Phosphopantetheine adenylyltransferase is an enzyme of coenzyme A biosynthesis, and the version targeted here came from Alphaproteobacteria. The site was a mostly helical surface where prolines, alanines and a leucine lay among charged and polar side chains.

Target sequence: MKRGIYAGSFDPPTRGHLDVIRRASLIVDELHVMIGVNPKKSGGFFPVDRRLKLIEGSLEHMAWFDRERSAFHIGAFTGLLVDYCRQHDIRFNIRGLRAAQDFNYEFEMHGINHDIAPEINTVFLVAPPEFQFISSSTIRELASYRSPAVAKYVTPCVASALLDAN

Starting minibinder, 94 residues: MISGEELMKKIIRVIRKAAREYPDDEDMKAFAKYVIYLARQFLATDDLDLKEELLDALVIILEAGLEEYKDEGFREVLNLVREYLAEFKRRRRQ

Structure prediction before any mutation:
């Protein structure tokens, strides 16, 4: 069984994140979609429990998710990604790449993770053009101005949550 | 051709009806809230650039709602928004 992890803040989840989740599910048999929690209680824009609900709400309406719902695990973890992977027999670390600067950071992080746990393989999924400029911070900024452009980049449940938060 | 005001009122009526038909569906409640917000923003502005952006957003959101719920009211209003937006853009270009 091929198990993968896609870790991120998802604050909020974006259509770019959903694209990575969908494409990762074509590569692995089981996908862990995980929020890494800072033990110092950095709260982020949305609380972790809210972010988990937004991920679930965004996925529940996707036909490809409904068809194989049991192949997805949505949750949060603390500590090192490699330790979570070892505890769950996860061999694939799925990462999204939007731009060249993302690659430099991800390349460095791959080197560290590989040194600690060489059994974990990193798979990079390059964002298609329509998602290359999307980040959670950009979406939060658009929402702070109440821009209708937010609708292009998030699902309705996330758009509604952003409206409520601003 | 339906007026922008009549179109927004029709959108709001259709969305509220759907929300009443799915009273325990939190995703439908969130969907309805955001659609109504966009429609009200359209009615509240005279800025043609913002109106066009709101119409674009309405198409995107209604497409998502139709795909999710298969509601015939959503299909009807989506078609009307598409027609209105196409004419709106035509008038602005030439």
């Amino acid at each position: 069984m091929k198990r993968g992890i896609y870790a991120g803040s998802f604050d909020p989840p974006t259509r770019g994140h959903l694209d990575v989740i969908r494409r990762a599910s074509l590569i692995v048999d089981e996908l862990h979609v995980m929020i890494g929690v800072n033990p110092k209680k950095s709260g982020g824009f949305f609380p972790v429990d809210r972010r988990l609900k937004l991920i679930e709400g965004s996925l529940e309406h996707m036909a490809w998710f409904d068809r194989e719902r049991s192949a997805f695990h949505i949750g949060a973890f603390t500590g090192l990604l490699v330790d979570y992977c070892r505890q769950h027999d996860i061999r694939f670390n799925i990462r999204g790449l939007r731009a060249a600067q993302d690659f430099n950071y991800e390349f460095e992080m791959h080197g560290i993770n590989h040194d600690i746990a060489p059994e974990i393989n990193t798979v990079f999924l390059v964002a298609p053009p329509e998602f290359q400029f999307i980040s959670s911070s950009t979406i939060r900024e658009l929402a702070s101005y109440r821009s209708p452009a937010v609708a292009k980049y998030v699902t309705p449940c996330v758009a509604s949550a952003l409206l409520d938060a601003n | 051709m339906i007026s922008g005001e009549e179109l927004m009122k029709k959108i709001i009526r259709v969305i509220r009806k759907a929300a009443r038909e799915y009273p325990d569906d939190e995703d439908m409640k969130a969907f309805a809230k955001y659609v109504i917000y966009l429609a009200r923003q359209f009615l509240a502005t005279d800025d043609l650039d913002l109106k066009e952006e709101l119409l674009d957003a309405l198409v995107i959101i209604l497409e998502a709602g139709l795909e999710e719920y298969k509601d015939e009211g959503f299909r009807e209003v989506l078609n009307l928004v598409r027609e209105y937006l196409a004419e709106f853009k035509r008038r602005r270009r030439q």

Every structure and binding outcome described here was computed, not measured.

The binder met the target with its second and third helices. Each mutant was made from the best design so far, the incumbent, and judged against it.

The first mutant combined Glu53 to Met with Glu68 to Ala, both in binder helix 3. Glu53 had only grazed the target's Pro148, while Glu68 had rested against the target's His61 and hydrogen-bonded to it. The pair was predicted to reduce affinity sharply. The binder no longer had a reliable placement, and the blame could not be assigned to either mutation alone.

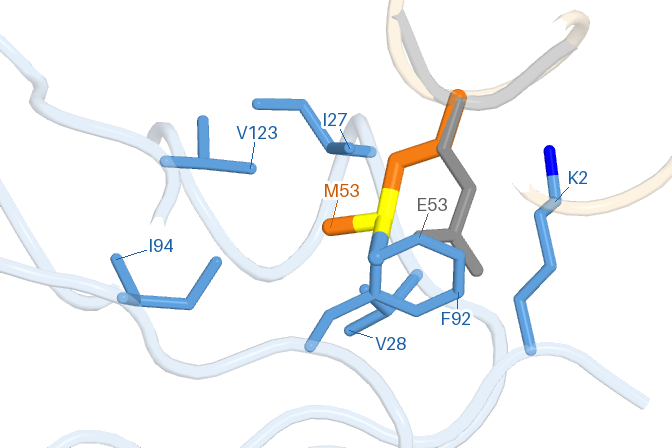
Glu53 to Met, with the earlier binder overlaid on the mutant's pose near target Ile27, Phe92 and Ile94; the old side chain is gray, the new one orange and target residues blue. Each close-up shows one of several predicted models, with close polar atoms joined by dashes; the text counts only contacts that most of the models share.

Next came Ala64 to Met in helix 3, where the alanine had touched the target's Pro156. Once this mutation was made, the modelled interaction was greatly strengthened, and the mutant became the incumbent. Methionine kept the proline contact and also reached the target's Arg15, while binder Glu53 settled against Pro148. The long, flexible side chain probably covered surface that a methyl group could not reach.

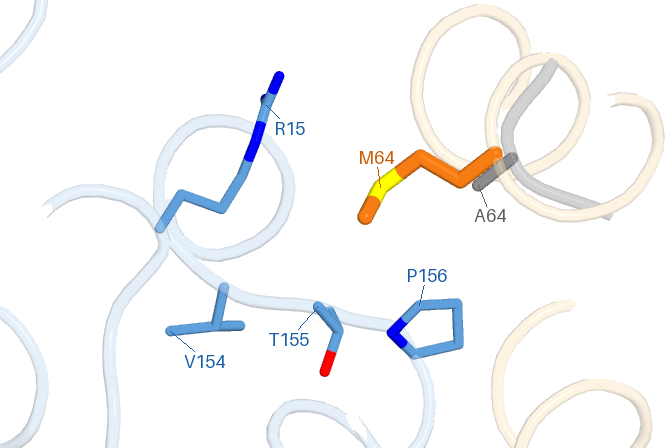
Ala64 to Met beside target Arg15, Val154, Thr155 and Pro156.

Tyr34 to Leu in helix 2 was paired with Tyr69 to Ser in helix 3. Tyr34 had leaned on the target's Ala159, whereas Tyr69 had no consistent partner on the target. The result was a predicted loss of affinity. The binder adopted a different pose, with Leu34 against the target's Leu97, Phe103 and Phe124, suggesting that the original arrangement had become less favorable.

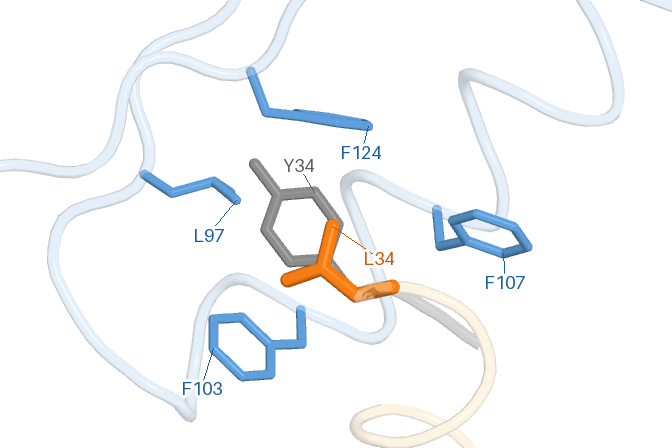
Tyr34 to Leu, with the earlier binder overlaid on the mutant's pose near target Leu97, Phe103, Phe107 and Phe124.

Phe31 to Tyr added a hydroxyl to a helix 2 ring that lay against the target's Pro156. In the prediction, this variant looked like a much worse binder than the incumbent. Tyrosine still touched the proline, so the contacts did not explain the drop. One possibility was that the hydroxyl sat where it had little room or no hydrogen-bond partner.

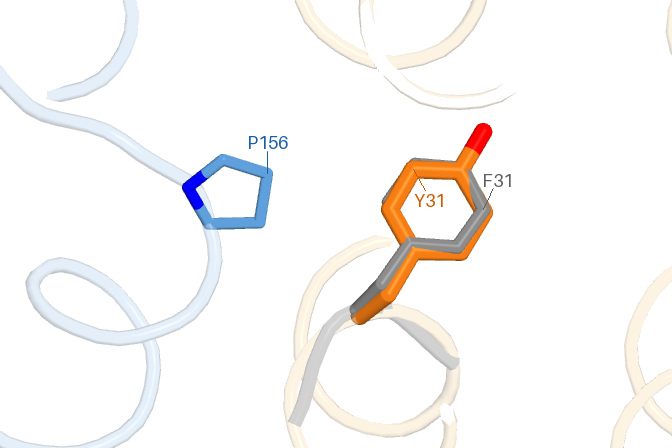
Phe31 to Tyr beside target Pro156.

Ile61 to Ala shortened a helix 3 side chain that had spanned the target's Ala151 and Pro156. The binder bearing it was expected to stick far less well than the incumbent. Its position on the target became uncertain, leaving no dependable contacts from which to read a cause.

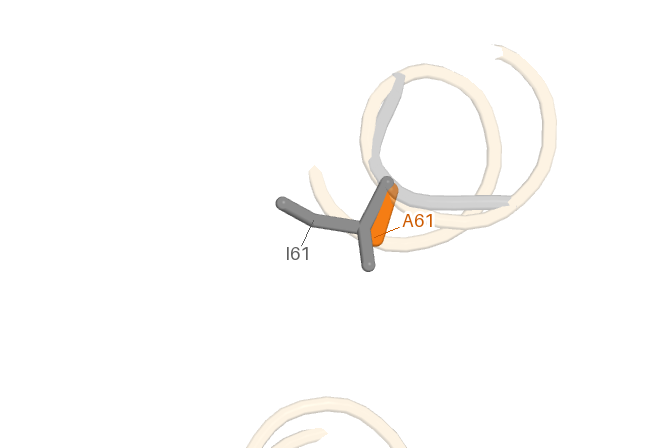
Ile61 to Ala, with the earlier binder overlaid on the mutant's pose.

Another mutant joined Tyr37 to Lys in helix 2 with Phe74 to Ile in helix 4. Tyr37 had covered the target's Leu163, and Phe74 had made no lasting target contact. Compared with the incumbent, the combination was predicted to cut affinity severely, and no trustworthy pose emerged. Lysine may have been a poor partner for leucine, or replacing Phe74 may have disturbed the binder's own fold.

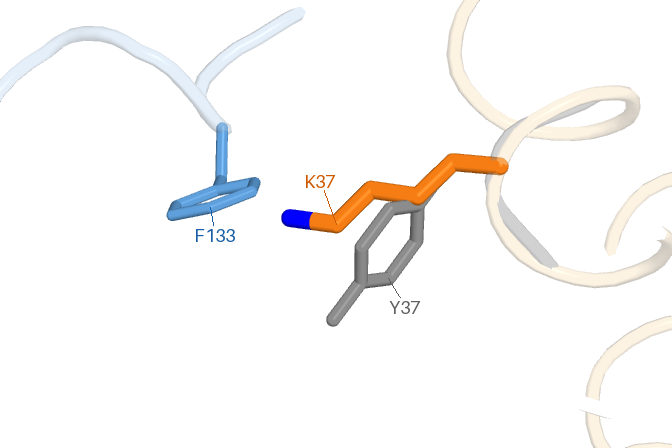
Tyr37 to Lys, with the earlier binder overlaid on the mutant's pose near target Phe133.

Tyr37 to Phe removed only the hydroxyl from that ring over the target's Leu163. With this mutation made, the computed interaction was about the same, and the incumbent stayed. Phenylalanine held on to Leu163 and added the target's Arg146, although binder Glu53 lost its contact with Pro148. The hydroxyl appeared dispensable here.

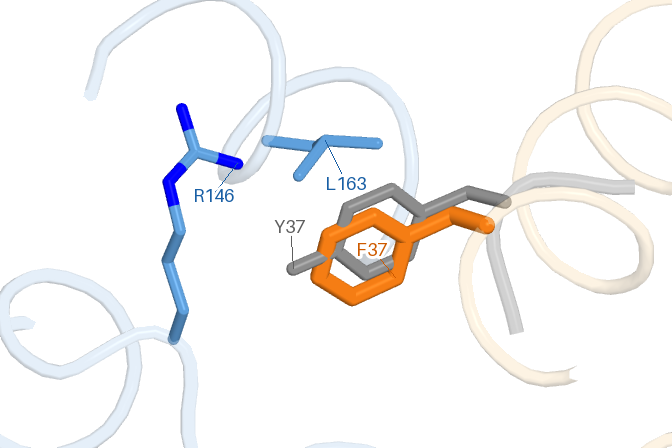
Tyr37 to Phe beside target Arg146 and Leu163.

Glu53 to Lys reversed the charge of a helix 3 residue that rested on the target's Pro148 in the incumbent. This variant gave a large predicted loss of affinity and could not be placed with confidence. With the target's Arg146 and Lys152 in that part of the site, an acidic residue may have suited the local charge. That would also fit the earlier mutant containing Met53, although no salt bridge from Glu53 was seen.

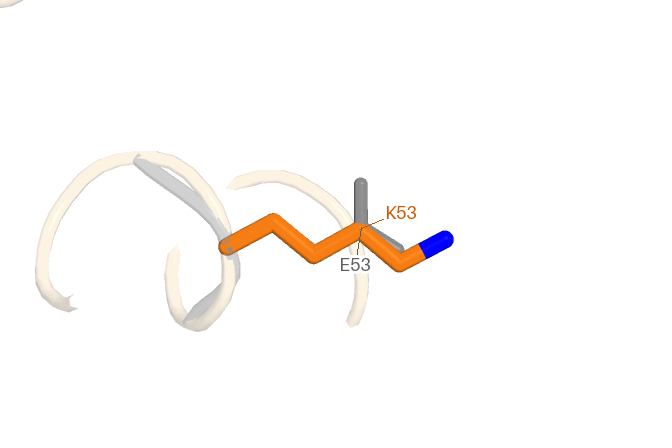
Glu53 to Lys, with the earlier binder overlaid on the mutant's pose.

Glu68 to Ser put a small, neutral side chain in helix 3, where the incumbent's glutamate lay against the target's His61 without a hydrogen bond. As modelled, it looked like a better binder, and it became the incumbent, carrying Met64 along. Serine both touched His61 and hydrogen-bonded to it. The gain could have come from that bond, from the smaller size, or from shedding a negative charge near the target's Glu60.

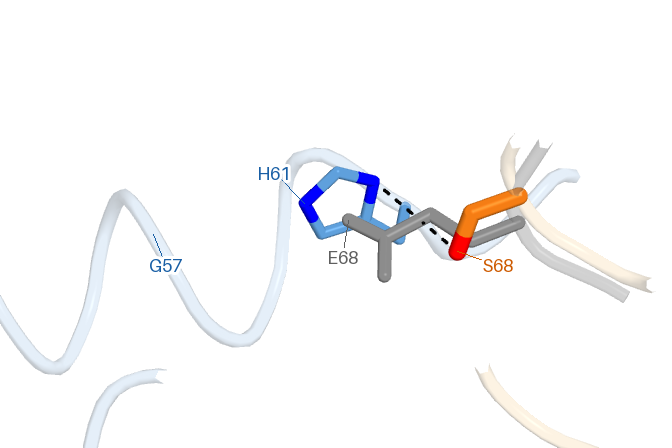
Glu68 to Ser beside target Gly57 and His61.

Ala30 to Ser added a hydroxyl where helix 2 met the target's Cys157. This binder was predicted to stick less well than the incumbent. Serine kept the same contact, so the reason was not evident, though a close, nonpolar fit may have favored alanine, which is also the better helix former.

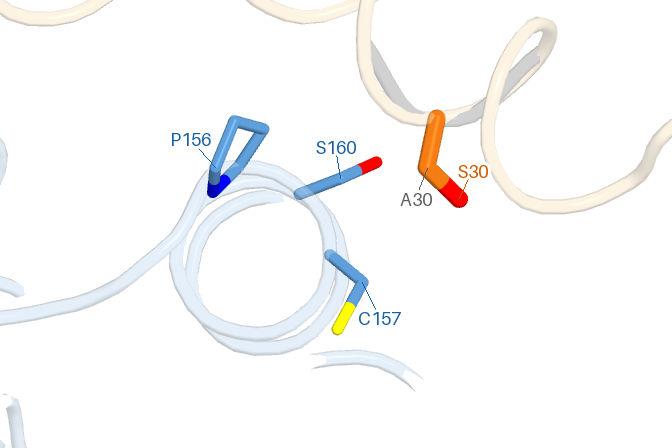
Ala30 to Ser beside target Pro156, Cys157 and Ser160.

Ile61 to Ser returned to the helix 3 residue lying across the target's Ala151 and Pro156. It was predicted to roughly preserve affinity, and the incumbent kept its isoleucine. Serine only brushed those two residues, but binder Tyr34 picked up contacts with both, and with the target's Leu163. The tyrosine may have compensated. Why alanine had fared so differently, in an earlier incumbent, was unclear, but lost bulk alone could not account for both results.

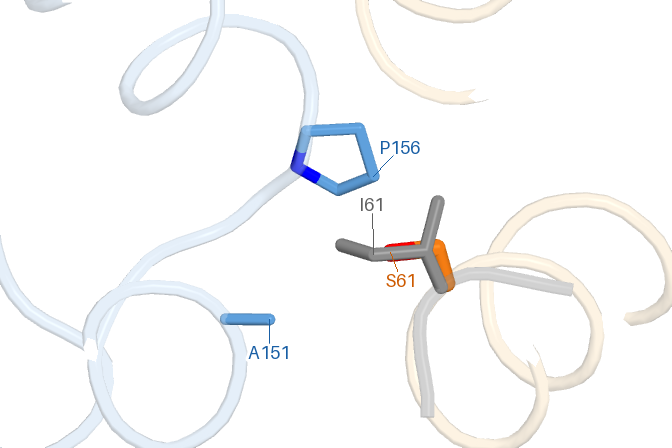
Ile61 to Ser beside target Ala151 and Pro156.

Asp27 to Asn in helix 2 came together with Ser68 to Ala in helix 3. Asp27 had skimmed the target's Gly57, Glu60, His61 and Cys157, and Ser68 had hydrogen-bonded to His61. Once both mutations were made, the predicted interaction was strengthened, and both passed into a new incumbent.

Asn27 hydrogen-bonded to Glu60 and to the backbone of Gly57, and it nestled against Gly57 and His61. Ala68 still touched His61, without the hydrogen bond. Trading an acid for a neutral amide plausibly turned repulsion from Glu60 into attraction, but neither mutation was tested alone on this background.

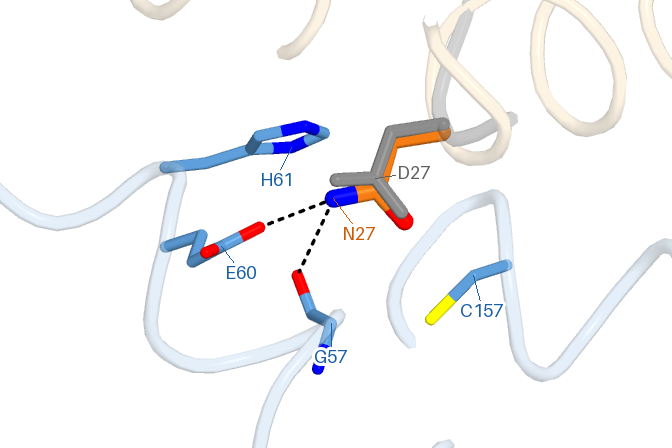
Asp27 to Asn beside target Gly57, Glu60, His61 and Cys157.

Tyr34 to Leu was then tried by itself, replacing a helix 2 ring that now lay on the target's Ala159 and Ser160. The outcome was a steep loss of predicted affinity, with no well-defined pose. Both mutants containing Leu34 had thus fallen behind, suggesting that a shorter, branched side chain could not cover these small target residues as a broad ring did.

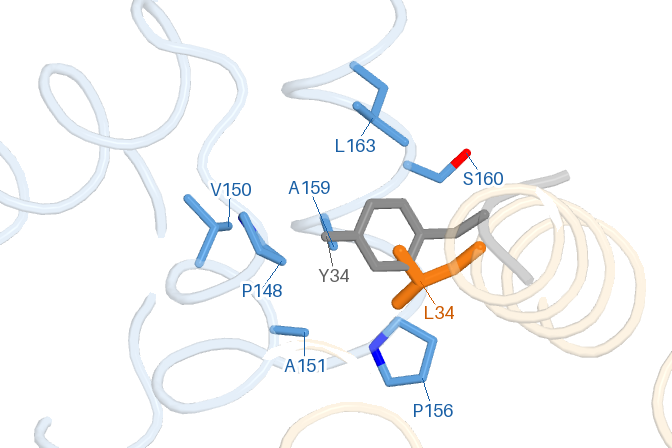
Tyr34 to Leu among target residues including Pro156, Ala159, Ser160 and Leu163.

Asn27 to Thr in helix 2 was combined with Ala57 to Met in helix 3. Asn27 had supplied hydrogen bonds to the target's Gly57 and Glu60, and Ala57 had sat against its Pro148. The modelled variant looked like a far poorer binder than the incumbent and found no convincing placement. Threonine may have lacked the amide's reach, methionine may have crowded the proline, or both.

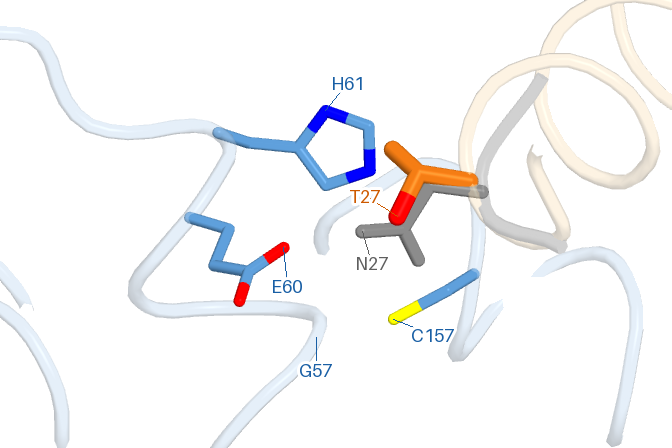
Asn27 to Thr beside target Gly57, Glu60, His61 and Cys157.

Tyr37 to Trp enlarged the helix 2 ring over the target's Leu163. The binder bearing it was expected to stick about as well as the incumbent, which was retained. Like phenylalanine, tryptophan touched the target's Arg146 and Leu163 while binder Glu53 came away from Pro148. The gained and lost contacts may have offset each other.

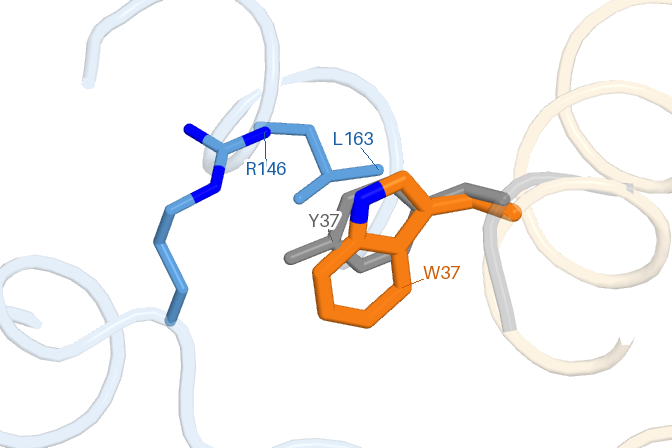
Tyr37 to Trp beside target Arg146 and Leu163.

The best design overall carried Asp27 to Asn, Ala64 to Met and Glu68 to Ala, the last by way of serine. It was predicted to bind far better than the start, with a confidently modelled interface.

Final sequence: MISGEELMKKIIRVIRKAAREYPDDENMKAFAKYVIYLARQFLATDDLDLKEELLDALVIILEMGLEAYKDEGFREVLNLVREYLAEFKRRRRQ

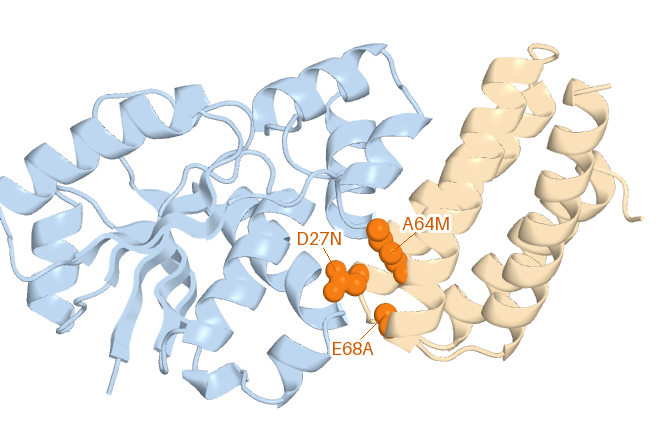
The final complex, with the target pale blue, the binder pale orange and the side chains that differ from the start as orange spheres.

For this target, the predictions favored nonpolar cover for two prolines. Binder Phe31, Ile61 and the long Met64 gathered around the target's Pro156, while binder Leu50, Leu54 and Ala57 met its Pro148, joined by Glu53, which was best left acidic. Along helix 2, they favored alanine at 30, tyrosine at 34 and an aromatic ring at 37, where Tyr, Phe and Trp fared alike. Binder Lys33 formed a salt bridge with target Asp164 and binder Ile60 lay against target Lys152, though neither was varied. Near the target's Glu60 and His61, neutral residues were preferred to acids, with an amide at binder position 27 and a small side chain at 68.

The single mutations to avoid were an added hydroxyl at 30 or 31, leucine at 34, lysine at 53 and alanine at 61, even though serine was tolerated there. Thr27, Lys37, Met53 and Met57 also deserved caution, although each was predicted to weaken binding only in the company of a second mutation and was never tried alone.